# Pairing a minibinder with a strand of a YolD-like protein

An exposed β-strand poses a particular chemical problem. Its backbone offers hydrogen bonds to almost any strand that can line up beside it, so a binder must get its specificity from the neighbouring side chains, here a mixture of hydrophobic, polar and charged. The target was a YolD-like family protein from Carnobacterium, possibly just one domain of it, and the binder was a 69-residue minibinder. All structures and binding changes described here were computed, not measured.

Target sequence: MENYFAEKQTRAFNFLQKKLLVGNTKPSLKILPQMPENQIRFFLNQAYEQRKAIIIQINKTKHILNVNEQIGLLRYSPLDQNRAILESRKDNTVHMIALQDIRYIRLAD

Starting binder: MDDDVIYVRFFGADSDAFERALRLHKEDDHFARIIERILRKFENRNYQIEAYRDDDGNLMIKIYRRERQ

Modelled complex:
């Protein structure tokens, strides 16, 4: 069975959707408290084992109190790689997120 | 539509580290393993790999099927 789910969405759809949201103005994300690394490892492992979709809030290094969020499924065990490998089916993107850059993790609805 | 396109996005310091590895033609076993698993889905096909940066400065690797002439 393929580990990759073929989404028909392209980068063009994501680009156009962002342009239609009034240029560069986006709603601010609520910045959540920094999870300790041991909680991050535990949560990632549980989400991987249970095949649950998650949202990862990622710290931006150049902008204090500024974050990015990515949603998806964990395709590989995070314990072996010190990274969350998050697959987003909507835009055929695999996100390589180092644990040191993770701020908060929550379940996707 | 070209449904055989996959993107890999790196964040933070990984963006610079992997870009440096690519520039120096150094093999990074960790990233190589991950890319190999992704490429397995395009088995027995010619693929083109492009690197660029997104609006936030994250390294993007685009993997897609090479069009034949």
């Amino acid at each position: 069975m393929e580990n990759y789910f073929a989404e028909k969405q392209t980068r063009a759809f994501n680009f156009l959707q962002k342009k239609l949201l009034v240029g560069n103005t986006k709603p601010s994300l609520k910045i959540l408290p920094q999870m300790p690394e041991n909680q991050i490892r535990f949560f990632l492992n549980q989400a991987y084992e249970q095949r649950k979709a998650i949202i990862i809030q990622i710290n931006k290094t150049k902008h204090i109190l500024n974050v990015n969020e990515q949603i998806g499924l964990l395709r590989y065990s995070p314990l072996d790689q010190n990274r969350a490998i998050l697959e987003s089916r909507k835009d055929n993107t695999v996100h390589m997120i180092a644990l040191q850059d993770i701020r908060y993790i929550r379940l996707a609805d | 539509m070209d449904d055989d396109v996959i993107y890999v996005r790196f964040f933070g310091a990984d963006s610079d580290a992997f870009e440096r590895a690519l520039r120096l033609h150094k093999e990074d076993d960790h990233f190589a393993r991950i890319i190999e698993r992704i490429l397995r889905k395009f088995e027995n096909r010619n693929y083109q790999i492009e690197a660029y940066r997104d609006d936030d400065g994250n390294l993007m690797i685009k993997i897609y099927r090479r069009e034949r002439q």

In the starting model, the binder's first strand paired with target N92, V94 and M96, while its second helix lay across target Y76, Q81, R83 and I85. Each variant was compared with its parent, the best design up to that point, and its substitutions were discarded unless noted.

## 1. Positions 9 and 37

The first variant changed R to S at position 9 and R to M at position 37. Besides pairing through its backbone, R9 had packed against and hydrogen-bonded to target H95; R37 had rested on target Y76. Against the parent, the computed outcome was strongly negative for binding. S9 kept the hydrogen bonds but lost the packing, M37 still met Y76, and the binder shifted. Serine's weak preference for strands may have contributed, though either substitution could be responsible.

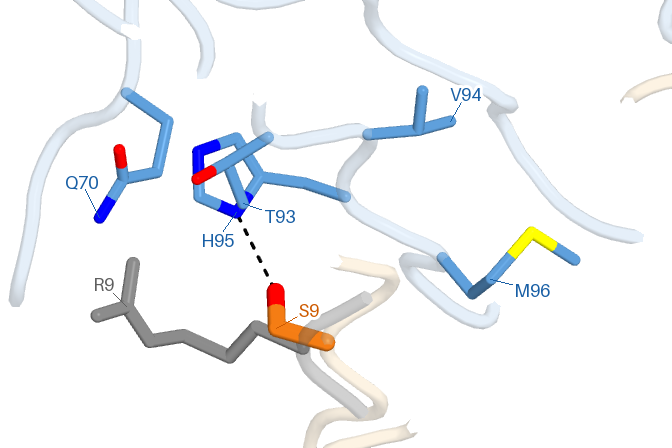
R to S at position 9 near target T93 to M96, with the old side chain gray, the new one orange and target residues blue. Throughout, dashed lines are the polar contacts of just the one model drawn; the discussion ignores those that don't recur across predictions.

## 2. Positions 11 and 13

Next came F to I at position 11 and A to S at position 13. F11 had packed against target I58, Q70, H95 and I97, while A13 had no steady partner. For binding, the pair was predicted to be detrimental. I11 kept those neighbours and added a backbone bond to target M96, and S13 hydrogen-bonded to target Q100 and D101. The second helix loosened at target R83 and V94, however, which may have outweighed the gains.

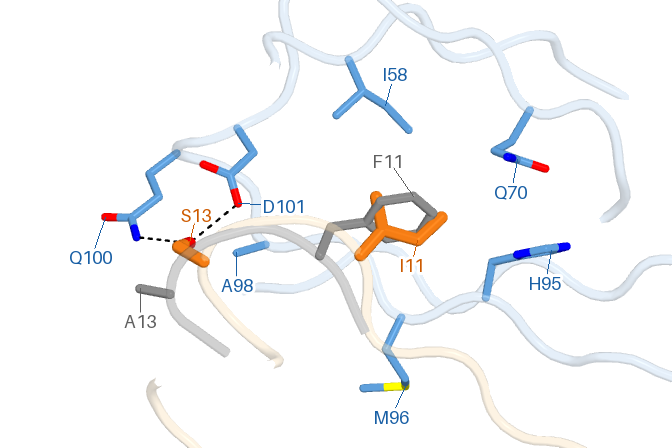
F to I at position 11 and A to S at position 13, with target I58, H95, Q100 and D101.

## 3. Positions 14 and 41

This variant carried D to W at position 14 and K to N at position 41. D14 had formed a salt bridge with target R83, and K41 had grazed target E87. The binder was predicted to be far less able to bind. W14 packed against target R83, M96 and A98, while N41 had no steady contact. Extra surface probably could not replace the charge pairing.

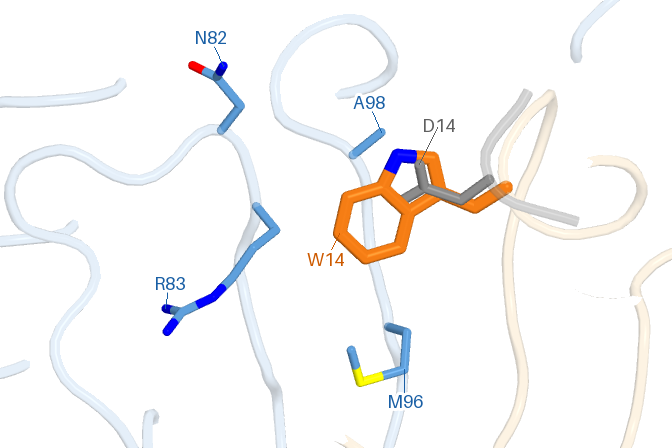
D to W at position 14, beside target R83, M96 and A98.

## 4. Positions 3 and 41

D to N at position 3 was tried with K to R at position 41; the old residues had only brushed target N92 and E87, respectively. Modelled binding held steady. N3 remained marginal, and R41 formed a salt bridge with E87, perhaps too exposed to solvent to be worth much.

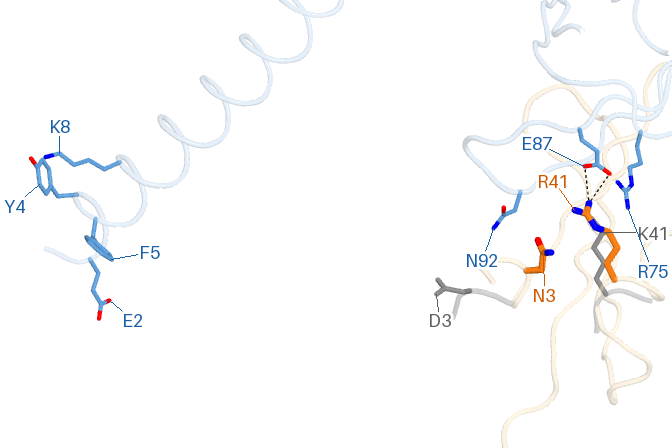
D to N at position 3 and K to R at position 41, with target residues including E87 and N92.

## 5. Positions 30 and 31

The substitutions were H to Y at position 30 and F to L at position 31. H30 had hydrogen-bonded to target Q81 and R83, and F31 had leaned on R83. The computed outcome was roughly flat for binding. Neither new residue held a steady contact in the shifted complex, suggesting that the original contacts were dispensable.

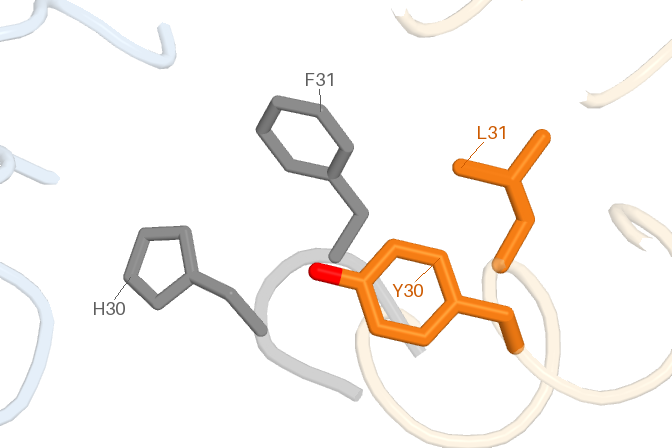
H to Y at position 30 and F to L at position 31, with the old binder overlaid on the new pose and no target residue near enough to draw.

## 6. Positions 37 and 56

Here R to E at position 37 accompanied D to E at position 56. R37 had packed on target Y76, while D56 had a salt bridge to target K60 and a hydrogen bond to target N68. The combination was predicted to be detrimental to binding. E37 scarcely reached Y76, and E56 kept only the N68 bond. The charge reversal was a plausible culprit, since the target's acidic E87 lay in that region, but it was not tested alone.

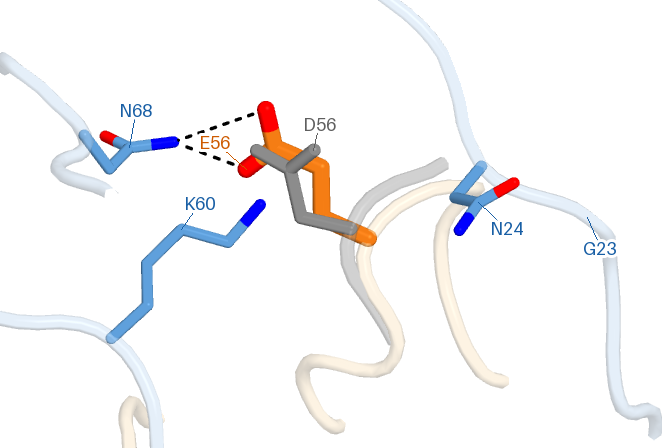
D to E at position 56 near target K60 and N68, with the old binder overlaid on the new pose.

## 7. Positions 3 and 11

D to P at position 3 was combined with F to K at position 11. D3 had been peripheral, whereas F11 had covered the patch around target I58 and I97. The variant was predicted to be much less able to bind, and its position on the target could not be modelled reliably. Putting a charge against hydrophobic side chains was the likelier problem, although proline may have contributed.

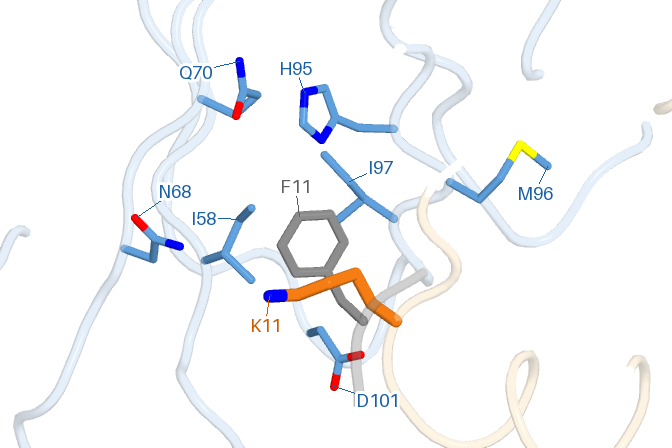
F to K at position 11, with target I58, Q70, H95 and I97.

## 8. Positions 5 and 14

V to I at position 5 was paired with D to E at position 14. V5 had skimmed target N92, and D14 had paired with target R83. Binding dropped in the model. Yet I5 made a backbone bond to N92, and E14 kept the salt bridge while packing on target M96, I97 and A98. Binder R9 lost its hydrogen bond to target H95, but the contacts did not clearly explain the decline.

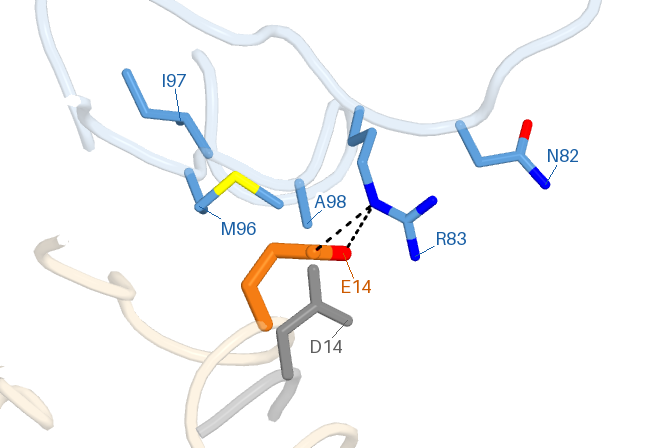
D to E at position 14, with target R83, M96, I97 and A98.

## 9. Positions 6 and 9

This variant changed I to Y at position 6 and R to V at position 9. I6 had lain just within reach of target N92 and V94, and R9 had engaged target H95. The computed outcome was positive for binding, and this became the parent.

Y6 packed on N92, and V9 kept the strand pairing without the H95 contacts. As the binder resettled, its F11 gained a backbone bond to target M96 and its A13 reached target Q100 and D101, though the second helix gave up some packing. Unlike serine, β-branched valine favours strands and may have steadied this one, but Y6 could equally deserve the credit.

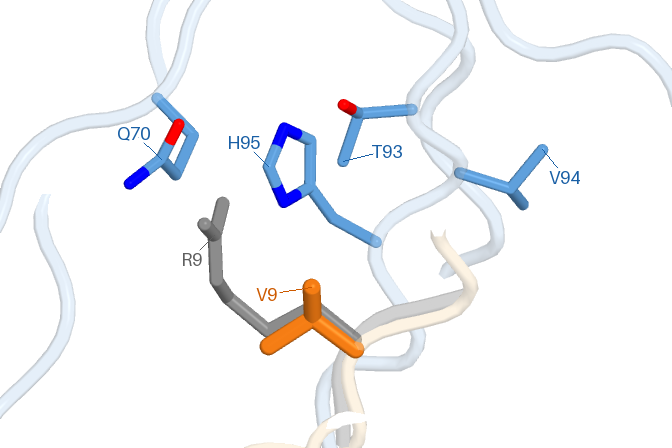
R to V at position 9, beside target T93, V94 and H95.

## 10. Positions 11 and 14

The substitutions were F to T at position 11 and D to I at position 14, residues that had respectively covered the target's I58 patch and paired with its R83. For binding, the predicted effect was severely detrimental. T11 hydrogen-bonded to the backbone of target M96 but no longer packed on the patch, and I14 touched R83 without a salt bridge. Both losses probably mattered.

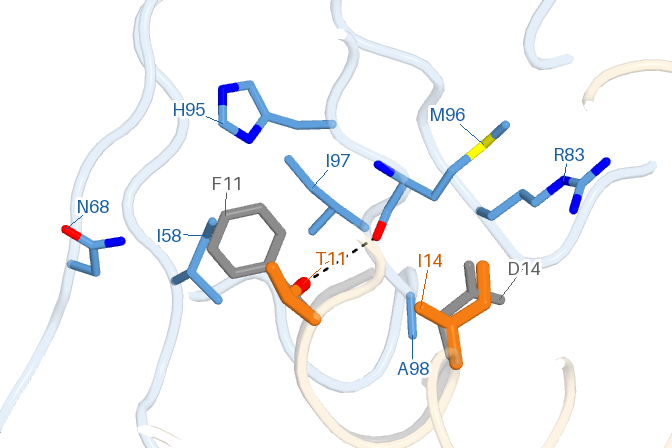
F to T at position 11 and D to I at position 14, with target I58, R83, M96 and I97.

## 11. Positions 7 and 34

Y to F at position 7 came with I to V at position 34. Y7 had paired with the target strand and packed on its T93; I34 had sat against target Y76, V94 and M96. The binder was predicted to be less able to bind. Both new residues kept the same partners, so the cause was unclear, though valine may have filled the space less snugly.

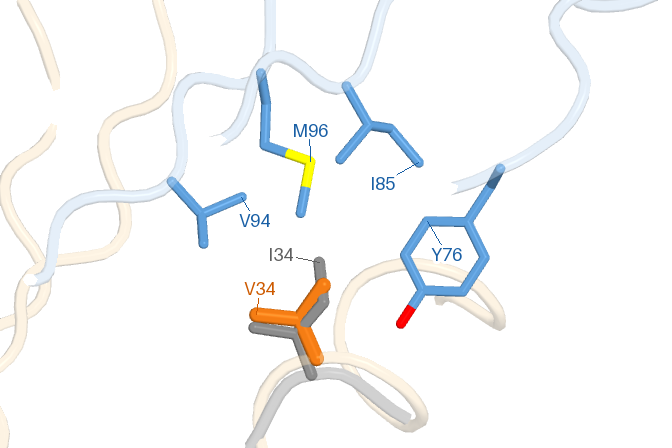
I to V at position 34, among target Y76, I85, V94 and M96.

## 12. Positions 1 and 11

M to N at position 1 was tried with F to I at position 11. M1 had brushed target K90 and D91, and F11 still occupied the target's I58 patch. Modelled binding rose, and this variant became the parent.

N1 had no steady contact. I11 lost target Q70 but kept I58, H95 and I97, while binder V9 and D14 gained packing on target H95 and M96, respectively. The strand may have seated more closely. Since variant 2 also carried isoleucine here, its value seemed to depend on the surrounding sequence or the accompanying substitution.

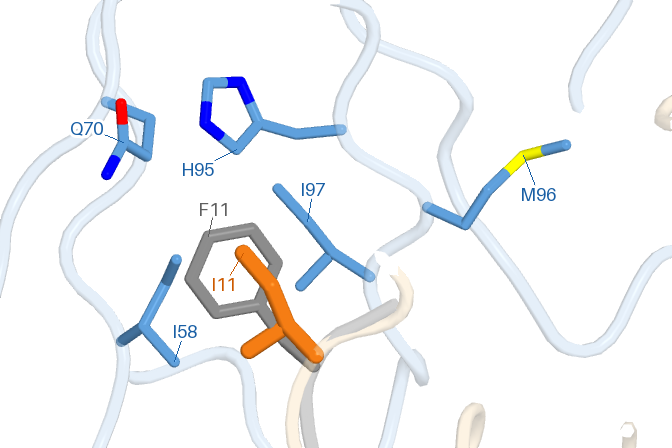
F to I at position 11 near target I58, H95 and I97, with the old binder overlaid on the new pose.

## 13. Positions 25 and 41

This variant combined H to Y at position 25 with K to R at position 41, neither of which had a steady target contact in the parent. The computed outcome was sharply negative for binding. Y25 stayed clear of the target and R41 only grazed its N92, but the binder moved, losing its D14 salt bridge and its A13 contacts. R41 had been tolerated in variant 4, so an indirect effect of Y25 was possible.

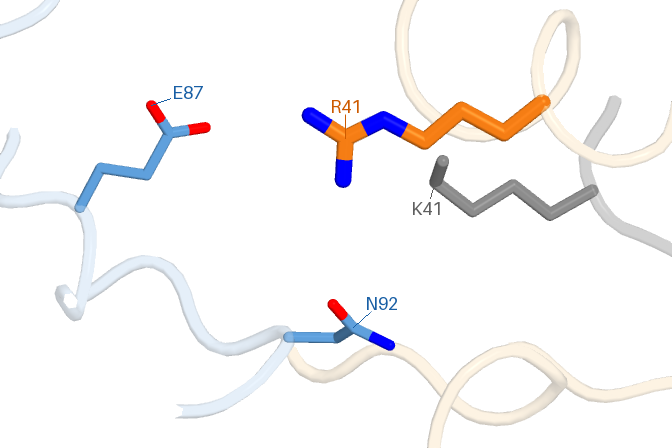
K to R at position 41, near target E87 and N92.

## 14. Positions 10 and 50

F to V at position 10 accompanied E to H at position 50. F10 had packed on target M96, while E50 had no steady partner. The pair was predicted to be detrimental to binding. H50 made no steady contact and V10 hardly reached M96. Binder D14 and I34 also lost that methionine, although F18 moved onto it, suggesting that the ring had organised the packing there.

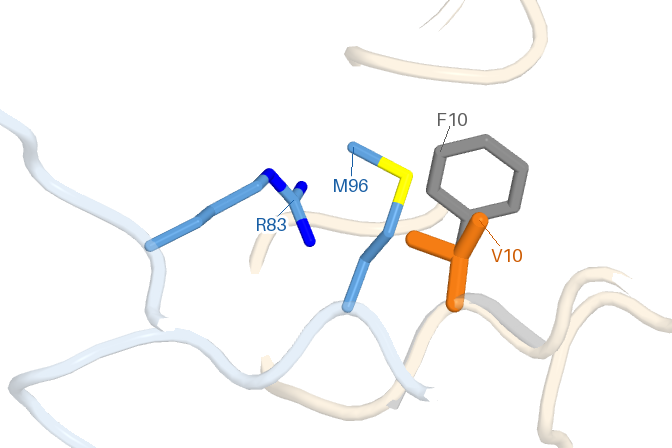
F to V at position 10, beside target R83 and M96.

## 15. Positions 30 and 56

The substitutions were H to M at position 30 and D to N at position 56. H30 had packed on target Y76, Q81 and I85, and D56 had paired with target K60. The variant was predicted to be about as able to bind as its parent. M30 kept Y76 and I85, while N56 lost the salt bridge, which apparently contributed little.

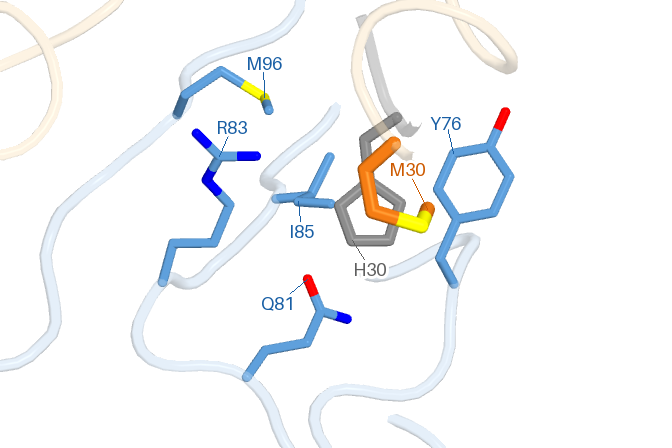
H to M at position 30, with target Y76, Q81 and I85.

## 16. Positions 14 and 62

D to E at position 14 was tried again, now with K to E at position 62. D14 had engaged target R83, M96 and A98; binder K62 had no steady contact. Modelled binding held roughly level. E14 kept the salt bridge and added target I97, while E62 remained unengaged. Either acid seemed able to serve in this parent.

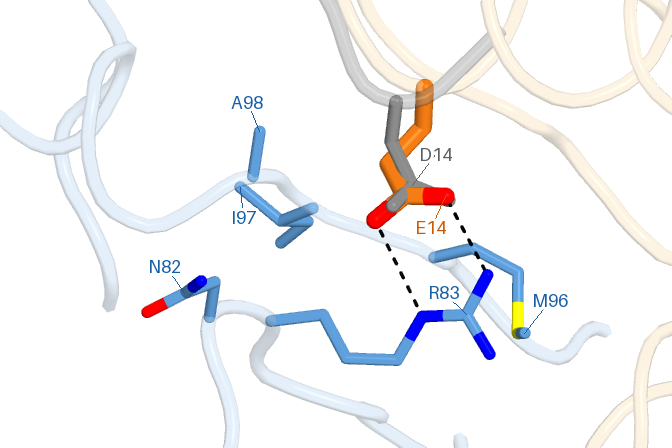
D to E at position 14, beside target R83 and M96 to A98.

## 17. Positions 7 and 11

Y to W at position 7 was paired with I to Y at position 11. Y7 had packed on target T93, and I11 on target I58, H95 and I97. The computed outcome was about flat for binding. W7 kept the same contacts, and Y11 retained the packing while hydrogen-bonding to target Q70 and H95. Lost packing at binder V9 and D14 may have offset those bonds.

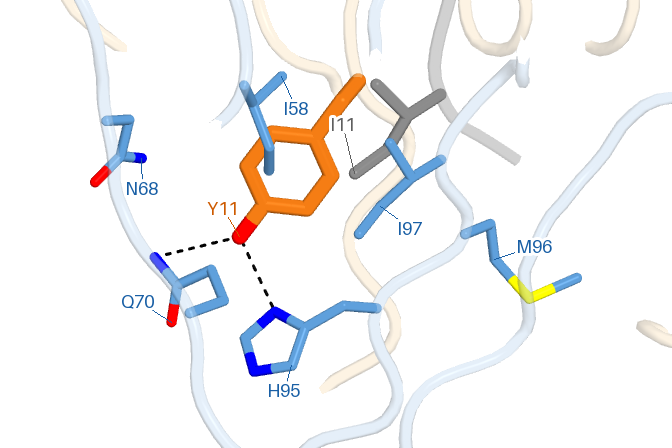
I to Y at position 11, with target I58, Q70, H95 and I97.

## What the target wanted

The best design was variant 12, with a confidently modelled interface and better predicted binding than the start. It carried M to N at position 1, I to Y at position 6, R to V at position 9 and F to I at position 11.

Final binder: NDDDVYYVVFIGADSDAFERALRLHKEDDHFARIIERILRKFENRNYQIEAYRDDDGNLMIKIYRRERQ

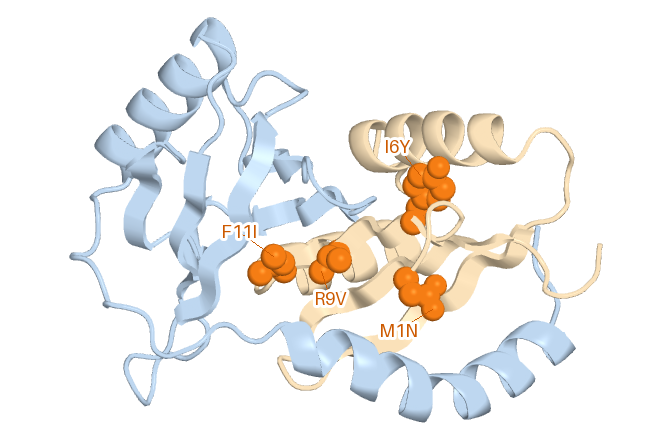
The final complex, with the target pale blue, the binder pale orange and side chains that differ from the start as orange spheres.

Substitutions always came in pairs, so preferences at single positions remain inferences. The predictions favoured a binder strand pairing with target N92, V94 and M96, with an aromatic residue at position 7 over target T93 and with Y6 and V9 together. Position 11 needed a substantial hydrophobic or aromatic side chain against target I58, H95 and I97. Binder F10 and I34 were best kept large around target M96, and position 14 acidic opposite target R83. Arginine was the safest choice at position 37, where it finally paired with target E87, whereas positions 30 and 56 appeared more forgiving.

The predictions argued against charged or small polar residues at position 11, serine at position 9, smaller side chains at positions 10 and 34, and hydrophobic replacements for the acid at position 14. Extra hydrogen bonds or peripheral salt bridges did not reliably improve predicted binding.